# Side-chain changes in a nanobody against a bacterial plasmid stabilization system protein

The target was a bacterial plasmid stabilization system protein, possibly one domain of it: MTKILYSSQFEKSFRKIPENIAQLFNDKQSFFILNSFNPLLKTHKLKGKLKEYYSFSVNLEYRVIFKIVSKEKILFLDIGTHEIYKK

The starting nanobody, numbered sequentially rather than by an antibody scheme: QGQLVESGGGLVQPGGSLRLSCADAGSTSSITWMGWYRQAPGKERELVARIYLGIKIYYADFVKGRFTISRDNAKSTLYLQMNSLKPEDTAMYYCAKGVISDSGERRVYWGQGTRVTVSA

Modelled complex:
């Protein structure tokens, strides 16, 4: 049902994360595809200059910023620690 | 079992090279990772190398720069270039892929394996 696209910034950031975070992301992406607002993901809409975007948690430190492109398409924009909100 | 077909194994002397290939003939779902595993007789299957999303590469410690994993997206083929082969690299080598369906179901598919023998 949901197609996930990855921005060039997401790809750059994903290459730099620890391998254990890449494994957790793979698990979380499975939950996300089933229900992007699954409580375990702690998905929420961002505020301020990021108000078009959402975030979900990979773990306590890492999260993904994404936007909804259409009913069937979601674009992952970045992954990392809280610092990705300051970009 | 599944849609993965390995090739490129064989007999090689220590210090030699082999290039393994894994053709993926039937991908209708989103692939989240692909990788190579190996299993020597009497031992557990172990990870050799994995690519997440075609982007993040992980190598097991024993590889120590000798192997390179890569993927040709146009041909849907995964490769493992194996250099400086040692007798302890002798094993059956398996290609695997992790897939997440449109409904979020996770599945792992395995090839039937290709044998690598490193001996004088």
């Amino acid at each position: 049902m949901t197609k996930i696209l990855y921005s060039s910034q997401f790809e750059k950031s994903f290459r730099k994360i620890p391998e254990n975070i890449a494994q957790l992301f793979n698990d979380k992406q499975s939950f996300f595809i089933l229900n992007s607002f699954n409580p375990l993901l702690k998905t929420h809409k961002l505020k301020g200059k990021l108000k078009e975007y959402y975030s979900f948690s990979v773990n306590l430190e890492y999260r993904v910023i994404f936007k909804i492109v259409s009913k069937e398409k979601i674009l992952f924009l970045d992954i990392g620690t809280h610092e990705i909100y300051k970009k | 079992q599944g849609q993965l077909v390995e090739s490129g194994g064989g007999l090689v002397q220590p210090g030699g090279s082999l290039r393994l290939s894994c053709a993926d003939a039937g991908s209708t779902s989103s692939i989240t990772w692909m990788g190579w595993y190996r299993q020597a007789p009497g031992k557990e299957r172990e990870l050799v190398a994995r690519i997440y999303l075609g982007i993040k590469i992980y190598y097991a410690d024993f590889v120590k720069g000798r192997f390179t994993i890569s993927r040709d997206n146009a041909k849907s083929t995964l490769y493992l270039q194996m250099n400086s082969l040692k007798p302890e690299d002798t094993a059956m080598y398996y290609c695997a892929k992790g897939v997440i369906s449109d409904s979020g179901e996770r599945r792992v598919y395995w090839g039937q394996g290709t044998r690598v023998t490193v001996s004088a």

All structures and binding effects described here were predicted by computer, and none was measured in a laboratory.

1. I100H ranked lower than the starting design, which remained the reference, meaning the best design so far. In the binder's CDR3 loop, I100 had rested against target Q29, S30 and I33, and histidine reached the same residues. However, the backbone of binder G104 lost its hydrogen bond to target S30, and binder K56 shifted its packing from target R15 to I17. A flat, polar ring probably fitted this helical patch less well than a branched hydrocarbon.

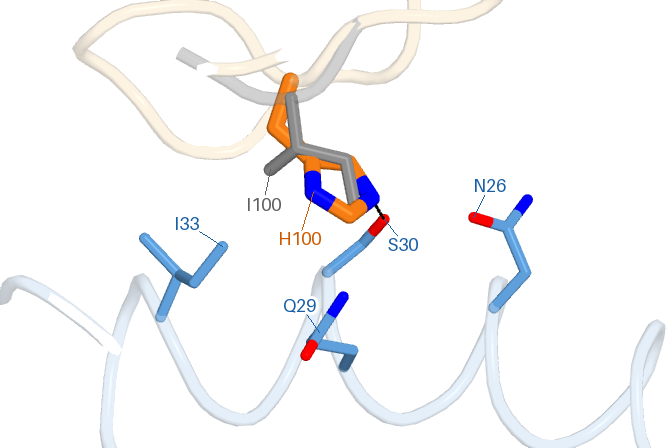
I100H beside target N26, Q29, S30 and I33, with the old side chain gray, the new one orange and target residues blue. These views use one predicted model apiece and draw its polar contacts as dashes; only those that persist from model to model count as bonds in the text.

2. W33T ranked higher and became the reference. Both side chains at this CDR1 position only grazed target N26, so the differences lay elsewhere. Binder R50 gained a salt bridge to target E19, and binder K56 settled against target I17 and A22. In exchange, the hydrogen bonds from binder T32 to target N26 and from binder Y52 to target Q23 disappeared, as did the contact of binder I100 with target I33. The smaller residue may have let the nanobody sit differently, to the benefit of CDR2.

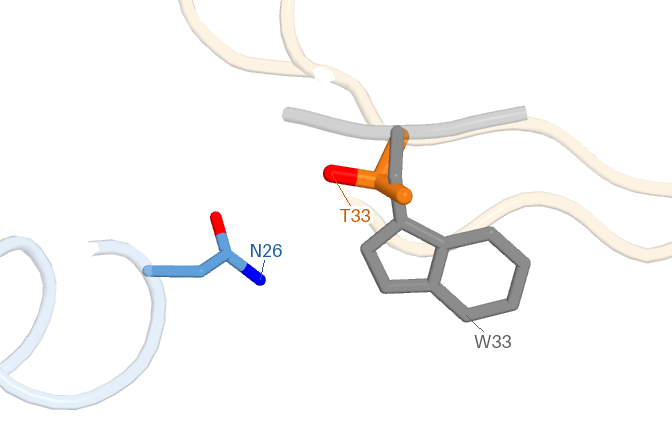
W33T beside target N26.

3. Y52W+I55V+D102S ranked higher, and all three changes were carried forward. In CDR2, W52 kept the tyrosine's contacts with target F14, E19, A22 and Q23, including a hydrogen bond to E19, and extended to N26. V55 stayed against target E11 and R15 but no longer reached F14, while S102 in CDR3 touched target M1 as aspartate had. Binder T32 regained its hydrogen bond to target N26, and binder I100 its contact with target I33. Tryptophan offers a broader ring while still donating a hydrogen bond, a plausible advantage, though no change was tested alone.

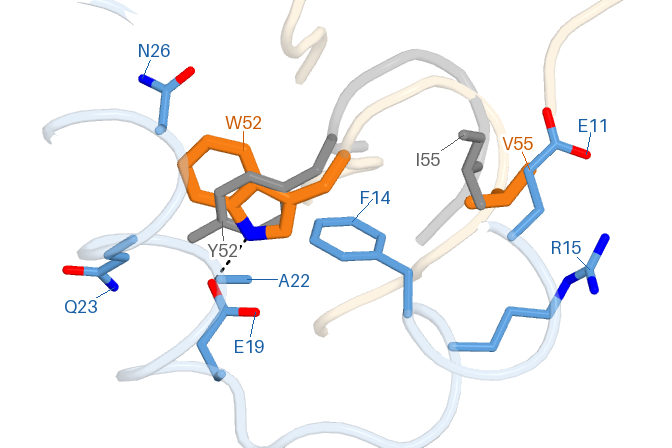
Y52W and I55V among target E11, F14, R15, E19, A22, Q23 and N26.

4. With W52Y+V55I+S102I, the design ranked far lower. Y52 fell short of target N26, and binder T32 lost its hydrogen bond to that residue. Added hydrophobic contacts, from binder I55 to target F14 and from binder L53 to target F25, evidently did not compensate. I102 still touched target M1. Because this variant differed from variant 2 only at position 102, the size of the drop hinted that isoleucine there carried a cost of its own.

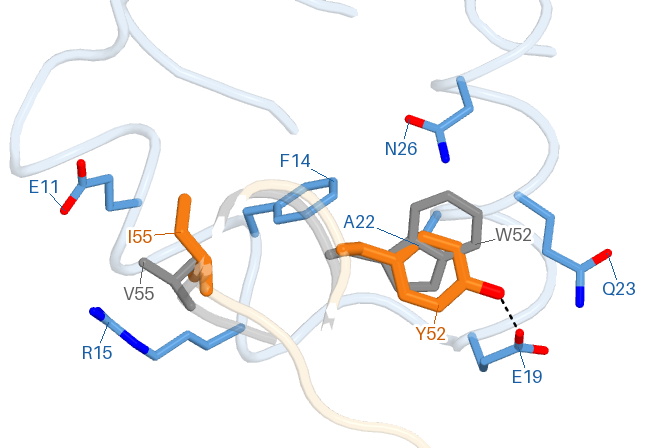
W52Y and V55I among target E11, F14, R15, E19, A22, Q23 and N26.

5. V55I+Y58H+G104R fell far below the reference. Before the changes, binder V55 had lain against target E11 and R15, binder Y58 against target E19, and the backbone of binder G104 had hydrogen-bonded to target S30. The variant could not be placed reliably on the target, so its contacts were unknown. Glycine allows backbone shapes that arginine resists, making a distorted CDR3 one possibility, but either CDR2 change could also have mattered.

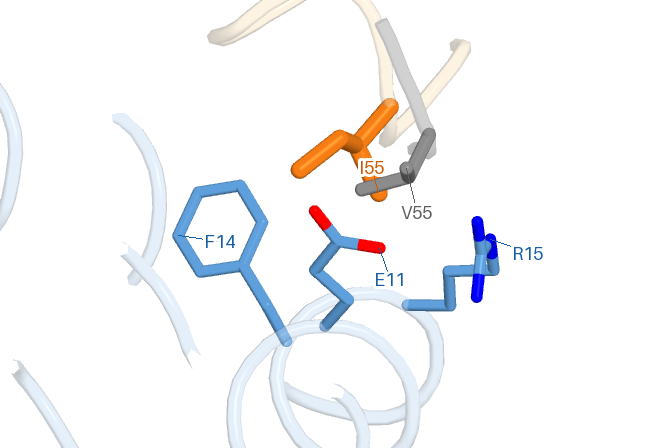
V55I near target E11, F14 and R15.

6. W52K+I100T ranked far lower, and the prediction gave no trustworthy arrangement of the complex. The changes removed both the broad ring that had spanned target F14, E19, A22, Q23 and N26 and the isoleucine lying on target Q29, S30 and I33. Lysine might seem a natural partner for target E19, but a flexible charged chain offers little of a ring's packing surface, and threonine is smaller and more polar than isoleucine. Both loops may have lost support at once.

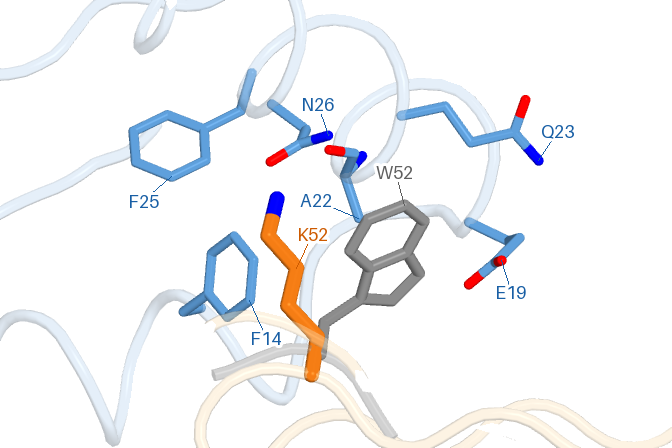
W52K, with the variant laid onto the earlier design's pose, near target F14, E19, A22, Q23, F25 and N26.

7. T33W+E105I ranked higher and took over as the reference. Binder T33 had by now no steady contact, and the restored tryptophan only brushed target N26. Position 105 in CDR3 made no lasting contact as either residue. The visible gain was a backbone hydrogen bond from binder V55 to target R15. Since removing W33 had helped in variant 2, either its effect depended on the surrounding sequence or E105I outweighed it. The contacts did not settle which.

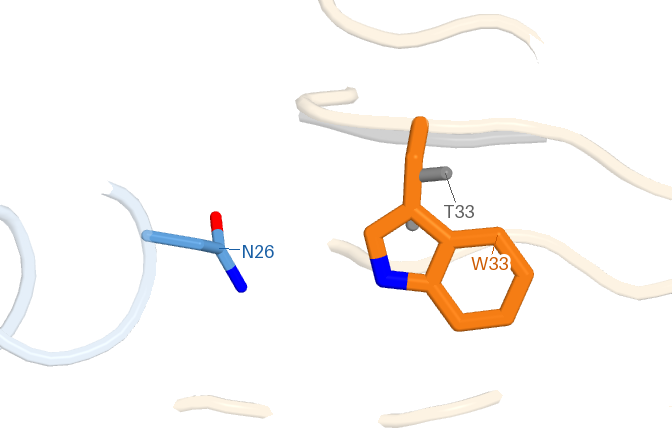
T33W beside target N26.

8. T28S+S30G ranked about level with the reference and was not adopted. Neither of these binder CDR1 positions engaged the target steadily, before or after. Trimming small side chains away from the interface appeared to make little difference.

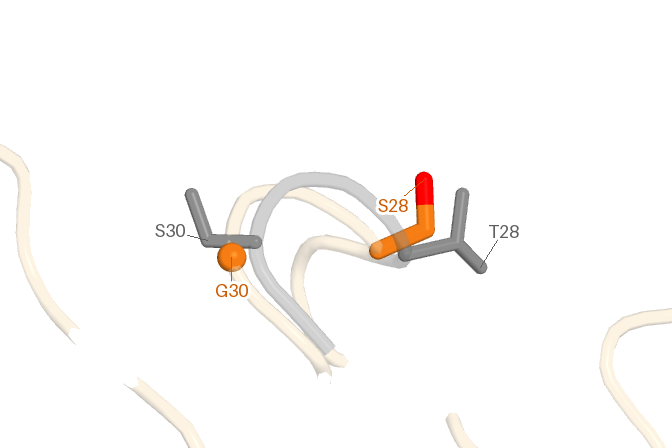
T28S and S30G in the binder, with no target residue close enough to be drawn.

9. T28S+S30G+V108D ranked higher and became the reference. None of the three binder positions held a steady target contact with either residue, but comparison with variant 8 pointed to V108D, in CDR3, as the deciding change in this background. Binder S102 gained a backbone-to-backbone hydrogen bond with target T2. Meanwhile binder I100 left target I33, and binder R106 stopped packing against target D27 while keeping their salt bridge. Aspartate may have acted indirectly, adjusting the loop so that its backbone met the target's N-terminus.

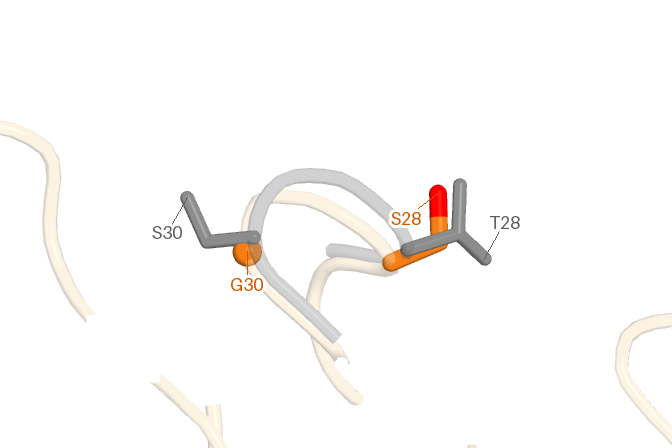
The binder changes T28S and S30G, with no target residue near enough to appear.

10. S103L+R106Q left the ranking essentially unchanged, and the reference stood. In CDR3, L103 skimmed target I33 and L34 just as serine had. Q106 stayed against target S30 and replaced the salt bridge to D27 with hydrogen bonds to N26 and D27. Binder I100 gained contact with target N26 and I33, while binder S102 lost its backbone bond to target T2. Gains and losses may have cancelled, suggesting that a neutral polar residue could stand in for the charge at 106.

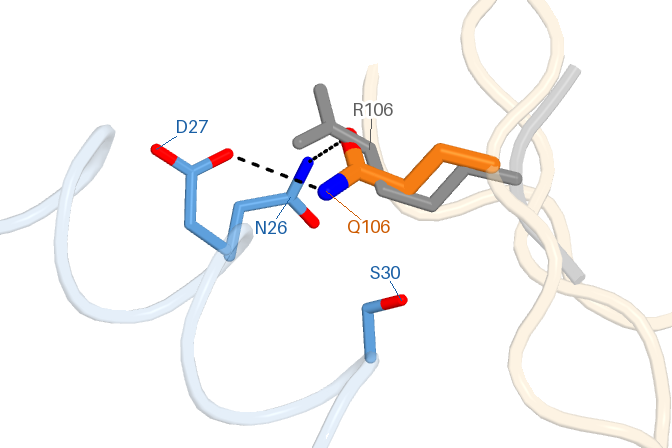
R106Q beside target N26, D27 and S30.

11. W52Y+V55I+K56R ranked lower. Y52 gave up target Q23 and N26, and I55 lacked the backbone hydrogen bond that V55 had made to target R15. R56 kept the lysine's contacts and added a hydrogen bond to the backbone of target F14 and a salt bridge to E19. Binder R50, however, lost its own bridge to target E19, so the new arginine may simply have competed for the same carboxylate. That exchange apparently did not offset the neighboring losses.

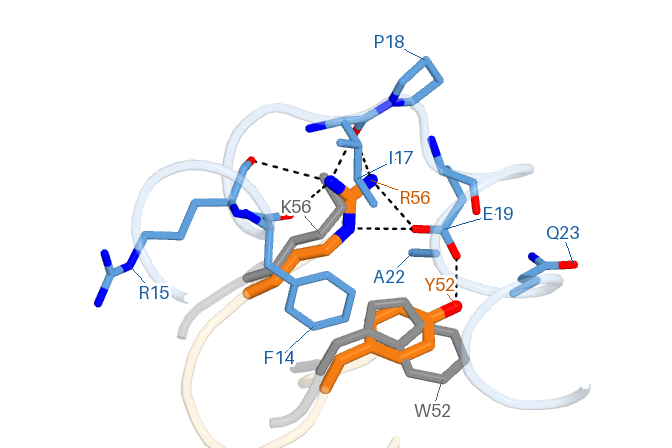
K56R and W52Y among target F14, R15, I17, P18, E19, A22 and Q23.

12. A far lower ranking followed K56Y+Y58R+S102F, for which no dependable binding geometry emerged. Binder K56 had lain along target F14, R15, I17 and A22 and hydrogen-bonded to the backbone of R15 and I17. Lysine's ammonium group suits the free carbonyls at the end of a helix, an arrangement that a rigid tyrosine would probably struggle to copy. The variant also replaced the ring against target E19 and the small residue beside target M1 and T2, so the cause could not be narrowed down.

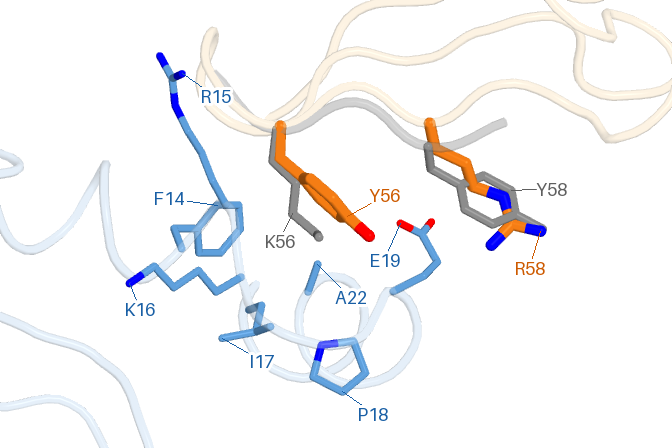
K56Y and Y58R near target F14, R15, K16, I17, P18, E19 and A22.

13. S101W+G104L ranked far lower. The added bulk in CDR3 bought almost no packing: W101 only grazed target I33, as serine had, and L104 scarcely reached target L34. The backbone hydrogen bonds from binder position 104 to target S30 and from binder S102 to target T2 both vanished. This stretch seemed to work largely through its main chain, which the larger residues may have pushed out of position.

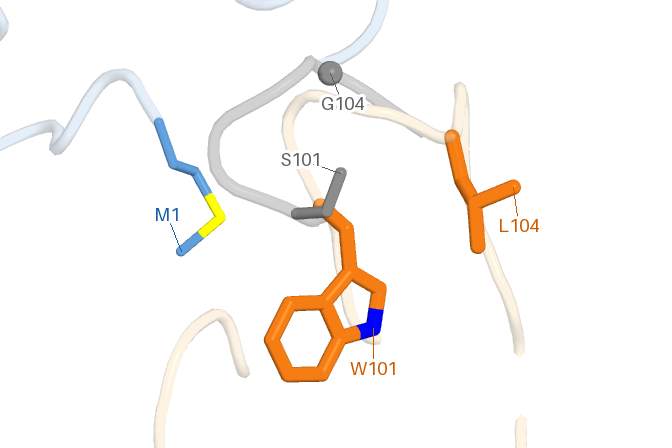
G104L and S101W near target M1, with the old binder laid onto the new pose.

14. R50S+W52G+R106Y dropped far below the reference, and its placement on the target was too uncertain to interpret. The changes took away the arginines that had paired with target E19 and D27, along with the whole tryptophan side chain in CDR2. Losing charge pairing and a large packing surface together was a likely explanation, although their shares could not be separated.

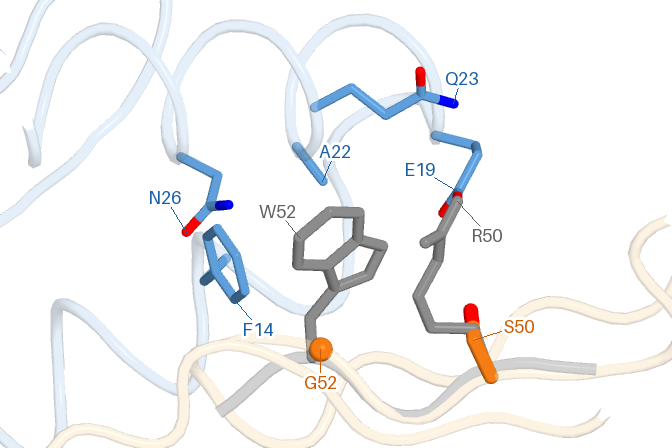
W52G and R50S, with the variant laid onto the earlier design's pose, near target F14, E19, A22, Q23 and N26.

15. T32H+L53F+V55Q ranked lower. In CDR2, F53 added target F10 and F25 to the leucine's contacts with Y6 and F14, a seemingly good match for an aromatic patch. But H32 in CDR1 traded the hydrogen bond to target N26 for bonds to Y6 and Q29, and Q55 kept only a glancing contact with target R15. Binder G54 and K56 gained hydrogen bonds to target R15 and the F14 backbone, respectively, while binder S102 lost its bond to target T2. The new contacts may have come at the price of a less favorable overall fit.

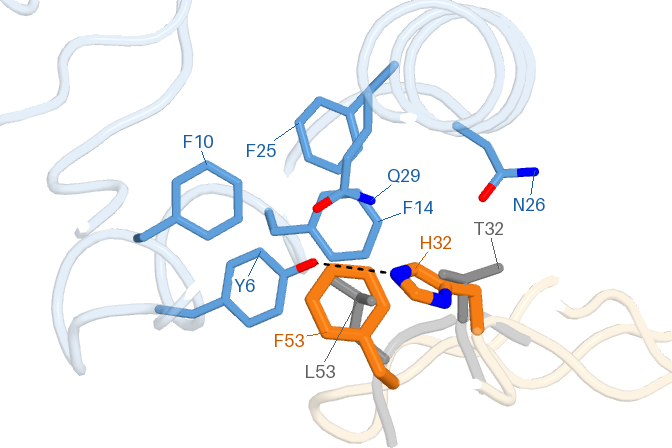
L53F and T32H among target Y6, F10, F14, F25, N26 and Q29.

16. V55I+I100Y+S102G ranked far lower. I55 reached target F14 but lost the backbone hydrogen bond to R15. Y100 left target Q29, lay against N26, S30 and I33, and hydrogen-bonded to N26, including its backbone. G102 only brushed target M1 and I33 and no longer bonded to T2. A bulky ring and a more flexible backbone may together have drawn CDR3 away from the target's N-terminus.

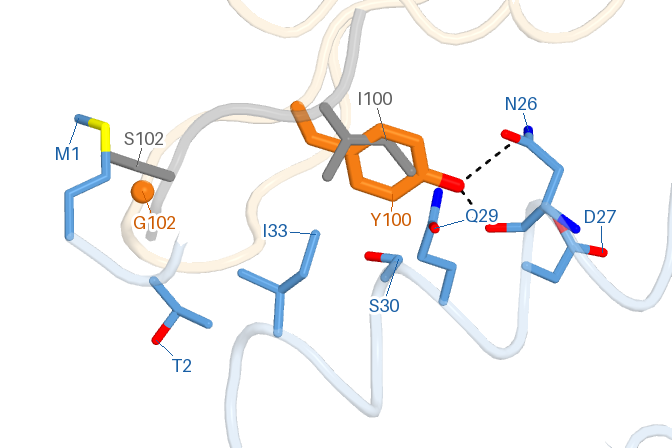
I100Y and S102G among target M1, T2, N26, D27, Q29, S30 and I33.

The best design overall was variant 9, which ranked far higher than the start and had a confidently predicted interface. It carried T28S+S30G+Y52W+I55V+D102S+E105I+V108D, with position 33 back at its original tryptophan.

Its sequence: QGQLVESGGGLVQPGGSLRLSCADAGSSSGITWMGWYRQAPGKERELVARIWLGVKIYYADFVKGRFTISRDNAKSTLYLQMNSLKPEDTAMYYCAKGVISSSGIRRDYWGQGTRVTVSA

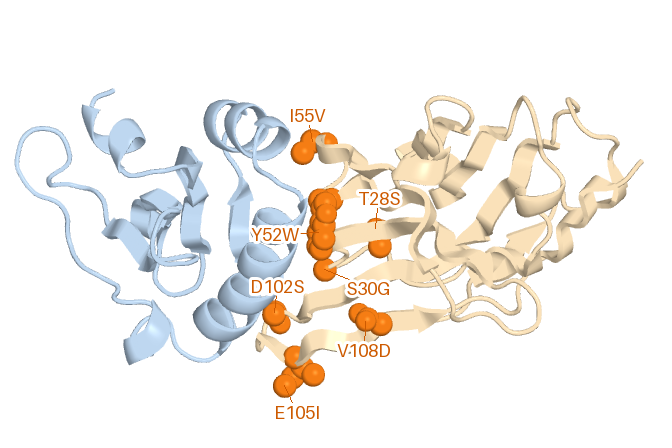
The whole final complex, with the target pale blue, the binder pale orange and the side chains that differ from the start as orange spheres.

Against this target, the predictions favored a CDR2 that covered the largely helical surface from target E11 to N26. At its center was binder W52, a broad aromatic able to hydrogen-bond to target E19. Around it, the binder had compact hydrophobic residues at 53 and 55, a lysine at 56 reaching the backbone of target R15 and I17, and an arginine at 50 and a tyrosine at 58 meeting target E19. In CDR1, binder T32 supplied a hydrogen bond to target N26.

In CDR3, the predictions favored an aliphatic isoleucine at 100 against target Q29 and S30, with serine at 102 and glycine at 104 presenting their backbones to target T2 and S30. Binder position 106 suited a polar partner for target D27, either arginine or apparently glutamine. Aspartate at 108 helped without any steady contact of its own.

Variants ranked lower when they replaced binder W52, V55, K56 or I100, or put bulky residues at 101, 102 or 104. Of these, only position 100 was tested alone, so the rest remained cautions drawn from combinations. For predicted binding, the thing to avoid was adding side-chain contacts at the expense of the tryptophan's broad coverage or the loops' backbone hydrogen bonds.